Q: The target is a phage head completion protein from Eubacteriales: MRLRNLKAYTLYKAKYVLDDERNQVLDGYEEIAHIYADIQPCKGEVKVQLYGKEITKYLTVYMNIQEGVEEGLYIEANGKYYEIQAIEKWQTHMRFDIKVVV

The starting nanobody, numbered sequentially along the chain, is: EVQLVESGGGLVQPGGSLRLSCAASGRTSSIFIMGWYRQAPGKGRELVAGINARTGGTGYADSVKGRFTISRDNAKNTLYLQMNSLRPEDTAVYYCAFRKRYSGGPPLSEYTYWGQGTLVTVSS

The predicted pose of the binder on its target:
């Protein structure tokens, strides 16, 4: 697969604080890296079966393999934060879905 | 939180069959997607098959469609992969993965738990 239409995005980790009941609550996002990726609507027969009607909450990311890109981190795109899901890797590139944070 | 234990891997001849099992324990009440991934020697990890826990919808990688069947036993929190007509290119460590949903805000809304893997070798 050849990667086309790579654009710059920012990789974040969530920051957390504890409330009075020792629950973790989100306290913002901390930039940890820049990535170059092709981000597209999540689509295809496999994804339709796996996500069903919720497929519109996901995007699919294609990029070259880069250390530090892991499930549970966040990408900002189109004014929204998206949470990184399980990562598939091939010879030179990686693919993963991201889910909108609401 | 969720512990996954795969079993059923082994050495098999081309054309043979194996059935993988994945037993889940721990806090399994909000599993959204269950799946099998594999990682061949020197290669990255790729999705093989998945199932939506709510709808039962299944999806398969093109390389295994028609040969592999994913299924589950909800009563036992067990995921299966029936692998038929095995080929040398199916040789890999197979990983069970359960994607759990969290209803209470941070840190994560969804997260994938992985087993330790079970080796499948297809060789003459």
């Amino acid at each position: 697969m050849r990667l086309r239409n790579l654009k710059a995005y920012t990789l974040y980790k969530a920051k957390y604080v504890l409330d009075d009941e020792r629950n973790q609550v989100l306290d913002g996002y901390e930039e940890i890296a820049h990535i170059y990726a092709d981000i597209q609507p999540c689509k295809g027969e496999v994804k339709v079966q796996l996500y069903g009607k919720e497929i519109t909450k996901y995007l699919t990311v294609y990029m070259n393999i880069q250390e530090g890109v892991e499930e549970g981190l966040y990408i900002e795109a189109n004014g929204k934060y998206y949470e990184i899901q399980a990562i598939e890797k091939w010879q030179t590139h990686m693919r993963f879905d991201i889910k909108v944070v609401v | 939180e969720v512990q996954l234990v795969e079993s059923g891997g082994g050495l098999v001849q081309p054309g043979g069959s194996l059935r993988l099992s994945c037993a889940a324990s721990g806090r399994t009440s909000s599993i959204f997607i269950m799946g099998w991934y594999r990682q061949a020697p020197g290669k990255g990890r790729e999705l093989v098959a998945g199932i939506n826990a709510r709808t039962g919808g299944t999806g398969y990688a093109d390389s295994v469609k028609g040969r592999f069947t994913i299924s589950r036993d909800n009563a036992k929190n067990t995921l299966y992969l029936q692998m038929n007509s095995l080929r040398p290119e199916d040789t890999a460590v197979y990983y069970c993965a359960f994607r759990k949903r969290y209803s209470g805000g941070p840190p994560l809304s969804e997260y994938t738990y992985w087993g330790q893997g079970t080796l499948v070798t297809v060789s003459s």

A: Every structure and outcome here is computed, and no binding has been measured.

Q: What do Pro107→Ile and Tyr111→His do in the binder's CDR3?

A: They give a predicted gain, and this mutant becomes the parent. Ile107 gives up proline's backbone hydrogen bonds to target Tyr16 and Tyr74, but rests against both and target Leu26, a greasy patch that plausibly suits it. His111 only grazes target Glu71, where tyrosine sat snugly, and binder Ser109 loses its hydrogen bonds to target Glu83. Neither swap can take the credit alone.

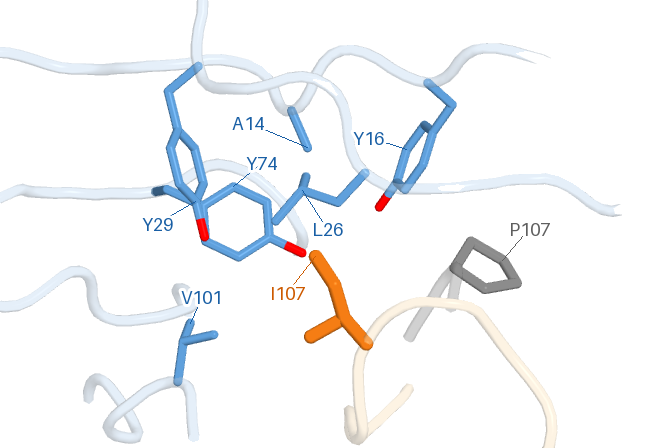
Pro107→Ile near target Tyr16, Leu26 and Tyr74, with the old side chain gray, the new one orange and the target blue. Dashes in these pictures mark polar contacts in a single prediction; the text follows the consensus of the predictions, so the two can differ.

Q: How about Phe32→Tyr in CDR1 with His111→Ser?

A: The mutant ranks far worse, with no reliable placement on the target. The parent's Phe32 lies against target Tyr51, while His111 makes little contact. An added hydroxyl may suit that aromatic contact poorly, but either swap could be responsible.

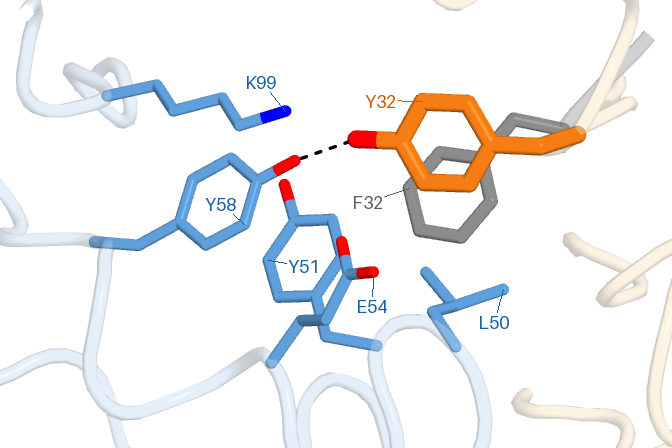
Phe32→Tyr near target Leu50 and Tyr51.

Q: And Gly50→Pro in CDR2?

A: That is a large predicted loss, leaving the binding pose uncertain. Binder Gly50 just brushes target Leu50. Proline adds bulk and restricts the backbone, and this spot may tolerate neither.

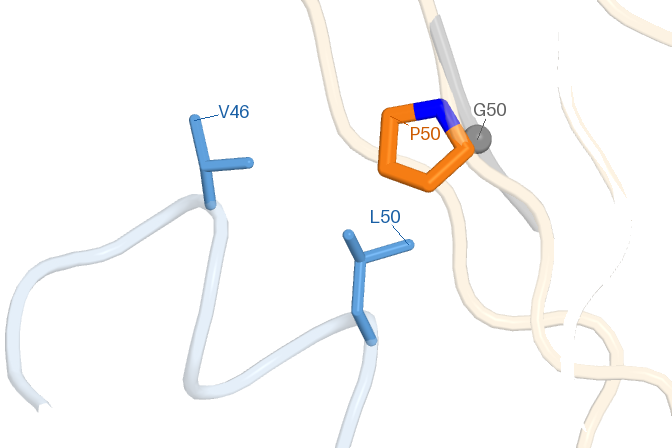
Gly50→Pro near target Val46 and Leu50.

Q: What happens with Arg101→Ile in CDR3?

A: It ranks better and is carried forward as the parent. Arg101 forms a salt bridge with target Glu54, but also sits near the positive target Lys99. Ile101 has no lasting target contact, so relief from charge repulsion may outweigh the lost bridge.

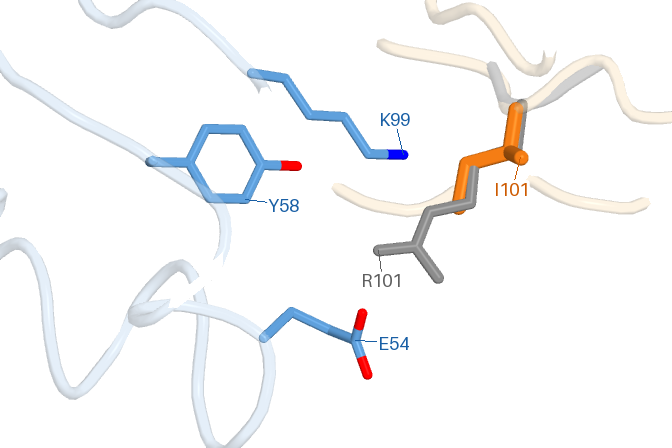
Arg101→Ile near target Glu54, Tyr58 and Lys99.

Q: What about Arg99→Gly with Pro106→Leu, both in CDR3?

A: This is a far poorer predicted binder, with no dependable pose. Binder Arg99 hydrogen-bonds to target Tyr51 and leans on it and Gln85, while Pro106 nestles against target Tyr16, Gln24 and Val25. Glycine removes the first side chain and leucine may loosen the loop; their effects cannot be separated.

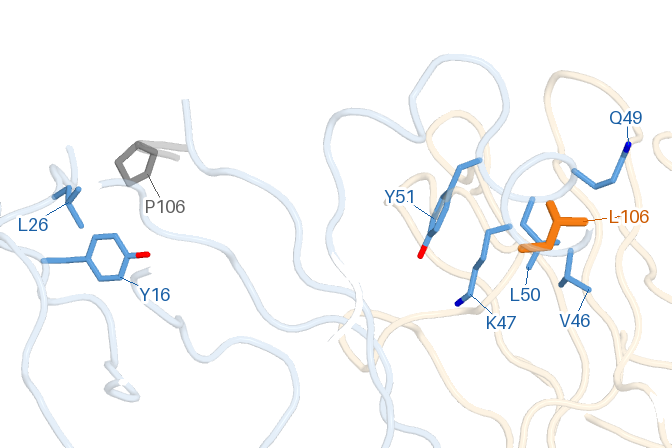
Pro106→Leu with target Tyr16 and Leu26.

Q: How does Asn52→Arg in CDR2 fare?

A: It ranks far worse, and its placement becomes unclear. Binder Asn52 sits against target Leu50 and hydrogen-bonds to its backbone. Arginine is probably too long to reproduce that close fit.

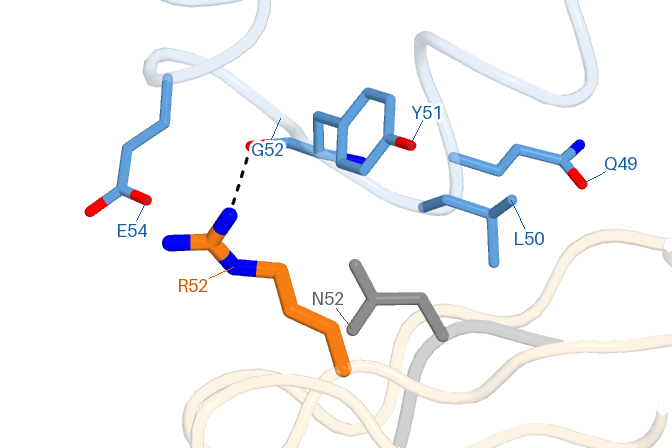
Asn52→Arg near target Gln49, Leu50 and Tyr51.

Q: And Ile33→Met in CDR1?

A: A large predicted loss follows, with no trustworthy pose. Binder Ile33 fits against target Leu50 and Tyr51. Methionine is also hydrophobic, which suggests that isoleucine's compact, branched shape matters here.

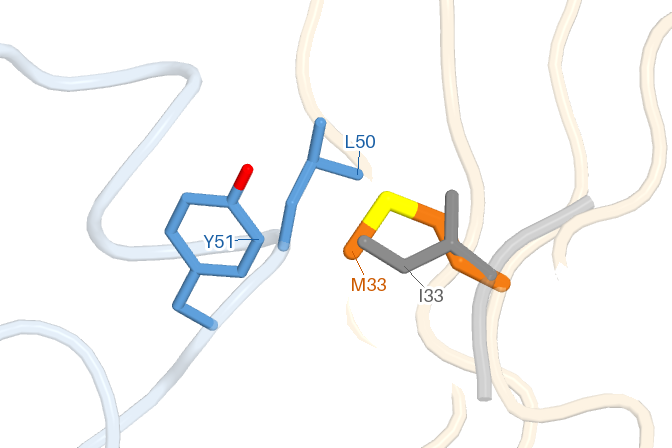
Ile33→Met beside target Leu50 and Tyr51.

Q: What does Gly57→Arg in CDR2 do?

A: It ranks worse. Binder Gly57 skims target Gln49, and arginine adds only a faint touch on target Leu50. Elsewhere, the framework's Glu46 loses its hydrogen bond to target Trp90, perhaps because the binder shifts slightly.

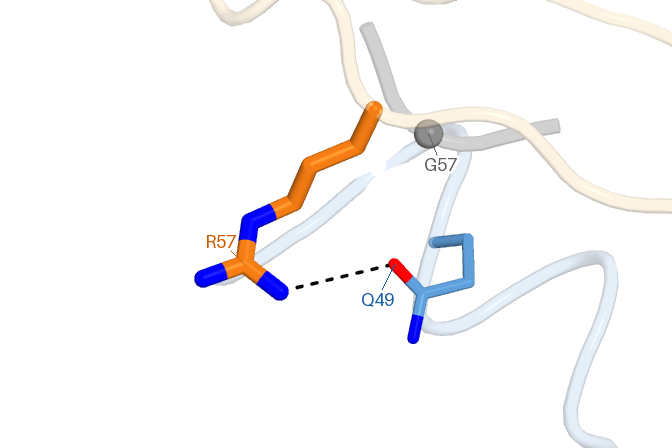
Gly57→Arg beside target Gln49.

Q: What of Gly59→Ala in CDR2 with Ser109→Thr in CDR3?

A: Together they make a much poorer predicted binder that cannot be placed reliably. Binder Gly59 lightly meets target Val46, Gln49 and Leu50, and Ser109 grazes target Glu83. Each swap adds just a methyl group, and these faint contacts do not explain the loss.

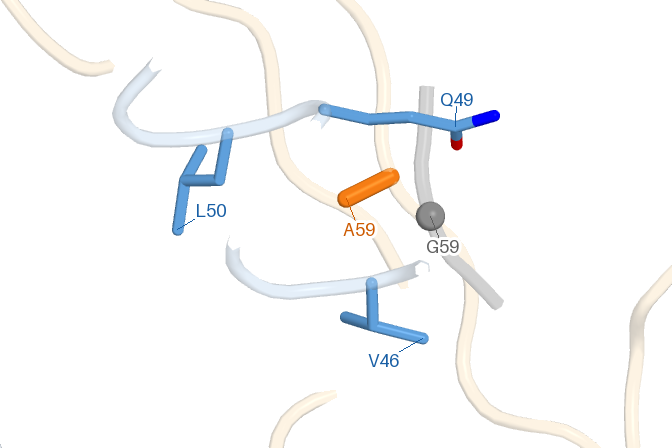
Gly59→Ala near target Val46, Gln49 and Leu50.

Q: Suppose CDR1 takes both Phe32→Tyr and Ile33→Tyr?

A: The predicted loss is large, and the pose is in doubt. Both original residues contact target Tyr51, with Ile33 also meeting target Leu50. Two tyrosines bring extra bulk and polarity that may crowd this patch.

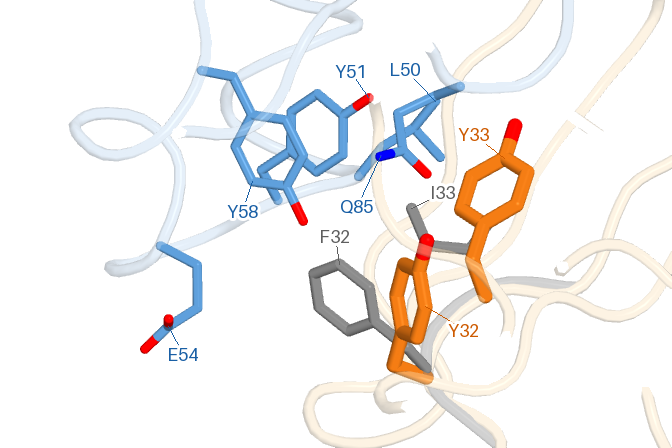
Phe32→Tyr and Ile33→Tyr near target Leu50 and Tyr51.

Q: How about Gly50→Val?

A: It ranks far worse, with no convincing pose. Valine might be expected to improve on glycine's slight contact with target Leu50. Since proline also loses here, the position may lack room for a side chain or need glycine's backbone freedom.

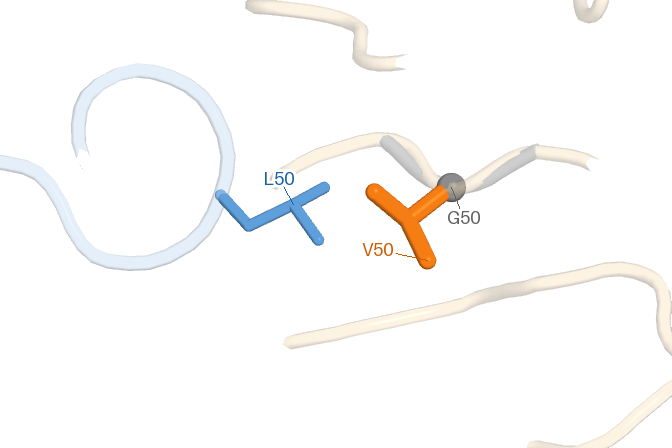
Gly50→Val beside target Leu50.

Q: And Gly57→Pro with Thr58→Asn in CDR2?

A: This pair brings a large predicted loss and an unresolved placement. Both parent residues only brush target Gln49, so lost contacts explain little. Proline could distort the loop, though the asparagine may contribute too.

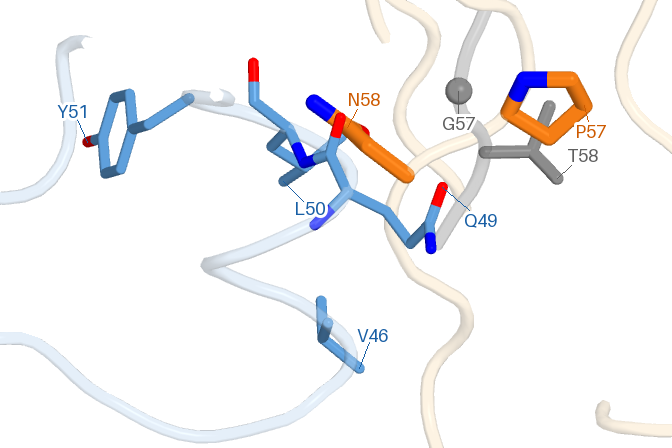
Gly57→Pro and Thr58→Asn near target Gln49 and Leu50.

Q: What comes of Thr58→Ser with His111→Asn?

A: The mutant is a far poorer predicted binder, lacking a clear pose. Binder Thr58 and His111 make only glancing contact with target Gln49 and Glu71, respectively, which does not account for so large a drop.

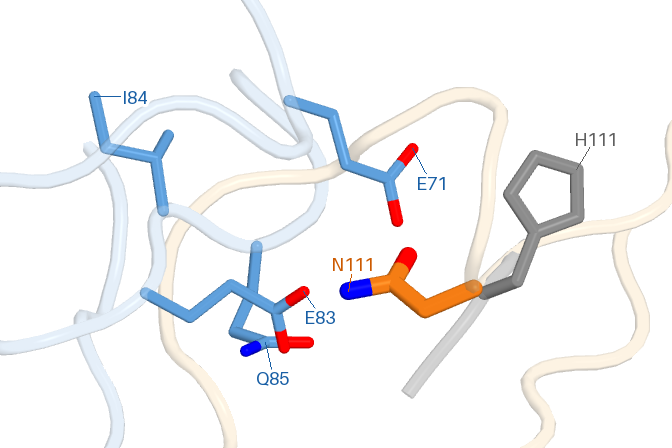
His111→Asn near target Glu71 and Glu83.

Q: What about Asn52→Gln with Ser109→Gln?

A: They rank far worse, and no pose is dependable. Glutamine keeps asparagine's amide but extends it by a carbon, possibly overshooting the hydrogen bond to target Leu50's backbone. It also enlarges binder Ser109, at the fringe of target Glu83, so the cause is ambiguous.

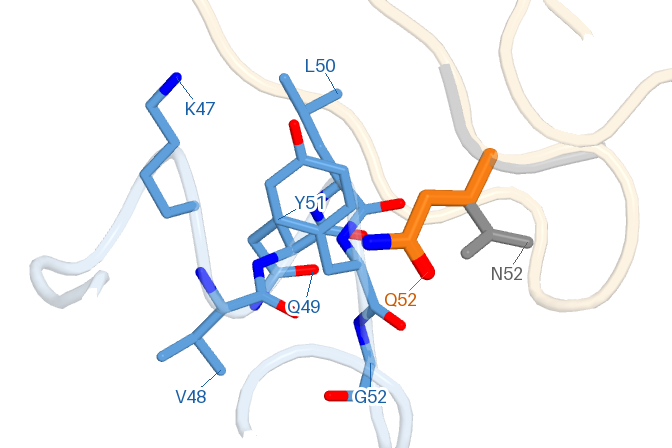
Asn52→Gln near target Gln49, Leu50 and Tyr51.

Q: How do Arg99→Glu and Ile107→Pro fare?

A: The result is a large predicted loss, with uncertain placement. Glutamate shortens binder Arg99 and reverses its charge beside target Tyr51 and Gln85. Proline replaces Ile107, which in this parent lies against target Tyr74 and Val101. Either could hurt.

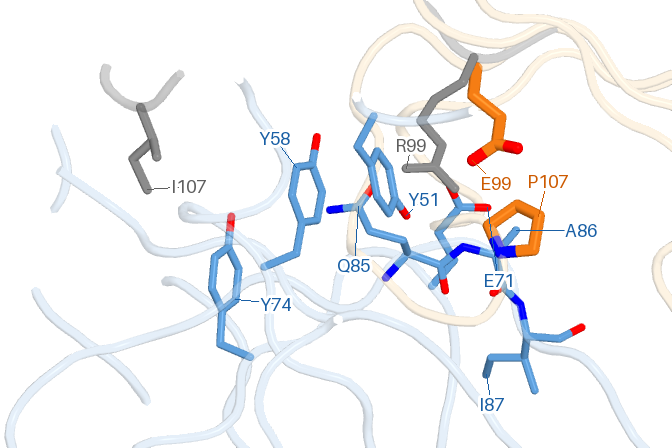
Arg99→Glu and Ile107→Pro with target Tyr51, Tyr74 and Gln85.

Q: And Ile101→Arg with Ile107→Pro, restoring both starting residues?

A: That ranks far worse than the parent. Arg101 regains its salt bridge to target Glu54 and its proximity to target Lys99, and Pro107 recovers its backbone hydrogen bonds to target Tyr16 and Tyr74. However, binder Glu46, Arg99 and Pro106 lose contact with target Trp90, Gln85 and Gln24, respectively. The isoleucines may let the wider interface seat better.

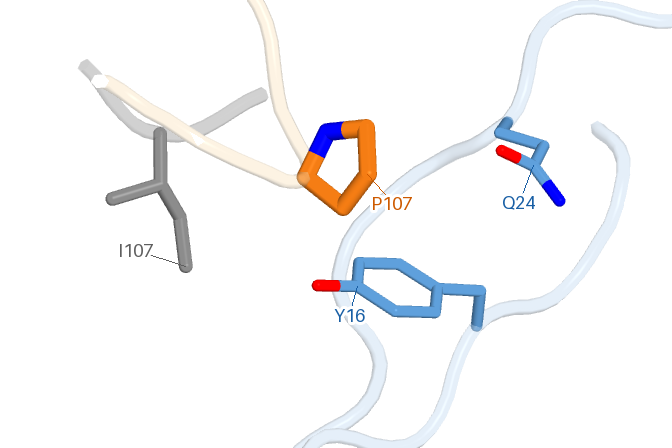
Ile107→Pro near target Tyr16 and Gln24.

Q: What happens with Ile33→Leu and Arg99→Asp?

A: They make a much poorer predicted binder whose position is unclear. Leucine moves the branch point that faces target Leu50 and Tyr51, and aspartate is probably too short to replace arginine's hydrogen bond to that tyrosine. Both swaps affect the same patch, so neither can be singled out.

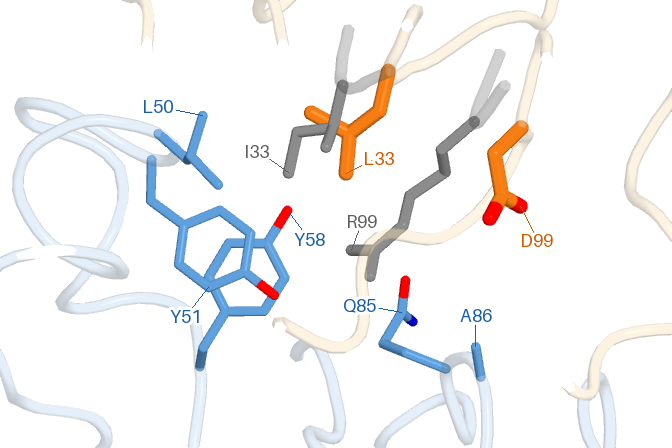
Ile33→Leu and Arg99→Asp near target Leu50, Tyr51 and Gln85.

Q: How about Asn52→His with Arg99→Glu?

A: The mutant ranks far worse, without a credible pose. Histidine's ring may not match asparagine's bond to target Leu50's backbone, and glutamate may not reproduce arginine's hold on target Tyr51. Their separate costs are unknown.

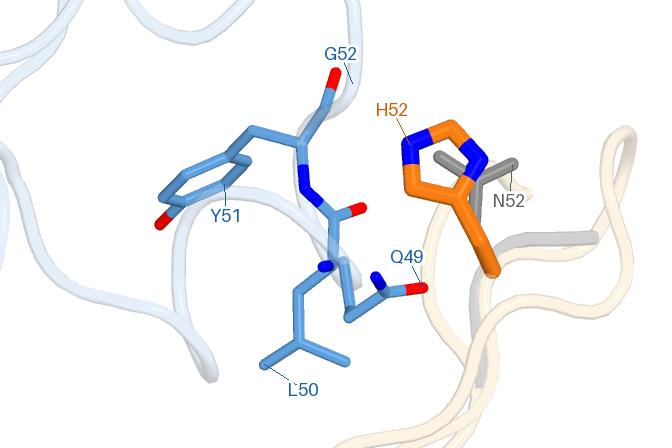
Asn52→His near target Leu50 and Tyr51.

Q: What does Glu110→Ser in CDR3 do?

A: It causes a large predicted loss. Binder Glu110 forms a salt bridge with target Lys99 and a hydrogen bond to target Tyr58, and serine loses both. Ser110 keeps the backbone bond to target Glu83 and adds hydrogen bonds to it and target Gln85, which binder Arg99 now also bonds. These apparently cannot replace a well-placed negative charge.

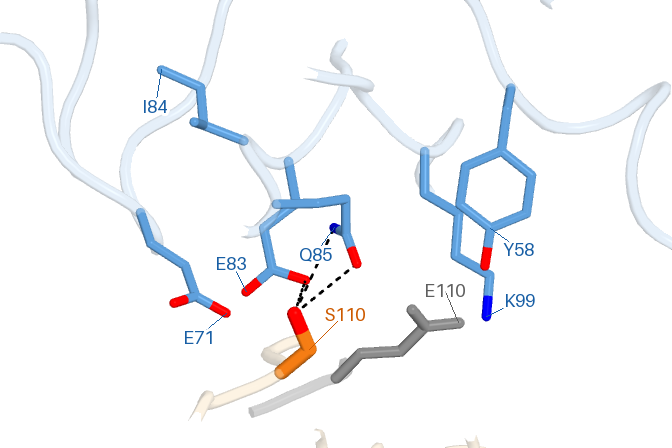
Glu110→Ser near target Tyr58, Glu83, Gln85 and Lys99.

Q: Which design is best overall?

A: The parent carrying Arg101→Ile, Pro107→Ile and Tyr111→His ranks far better than the start, though confidence in its predicted interface is only moderate. Its sequence is: EVQLVESGGGLVQPGGSLRLSCAASGRTSSIFIMGWYRQAPGKGRELVAGINARTGGTGYADSVKGRFTISRDNAKNTLYLQMNSLRPEDTAVYYCAFRKIYSGGPILSEHTYWGQGTLVTVSS

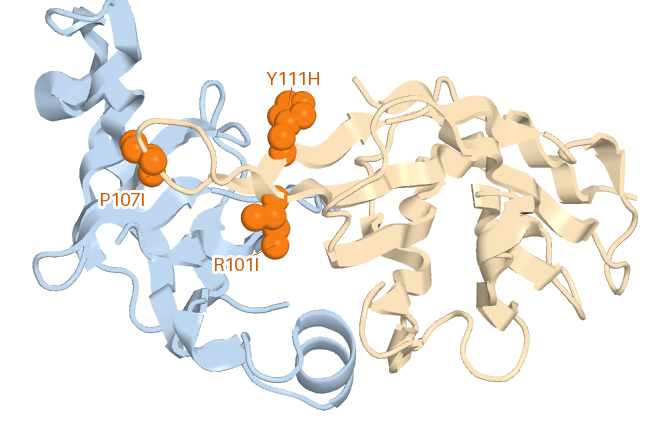
The final complex, with the target pale blue, the binder pale orange and side chains that differ from the start as orange spheres.

Q: What does this target want from a binder?

A: The predictions favor a close fit around target Leu50 and Tyr51, with branched Ile33 and a short hydrogen-bonding Asn52 on the binder. Aromatic Phe32 and long Arg99 complete that patch, though neither is swapped alone. Near target Lys99, they favor negative Glu110 and an uncharged residue at binder position 101.

Binder Pro106 and Ile107 supply nonpolar contact around target Tyr16, Val25, Tyr74 and Val101. The best design also keeps hydrogen bonds from its Thr112 to target Glu71, and from framework Arg45, Glu46 and Leu47 to target Lys89, Trp90 and Glu88, though no swap tests those positions.

The predictions disfavor replacing binder Gly50 or Gly57, enlarging Asn52, reshaping Ile33, placing positive charge beside target Lys99, or trading Glu110's salt bridge for neutral hydrogen bonds.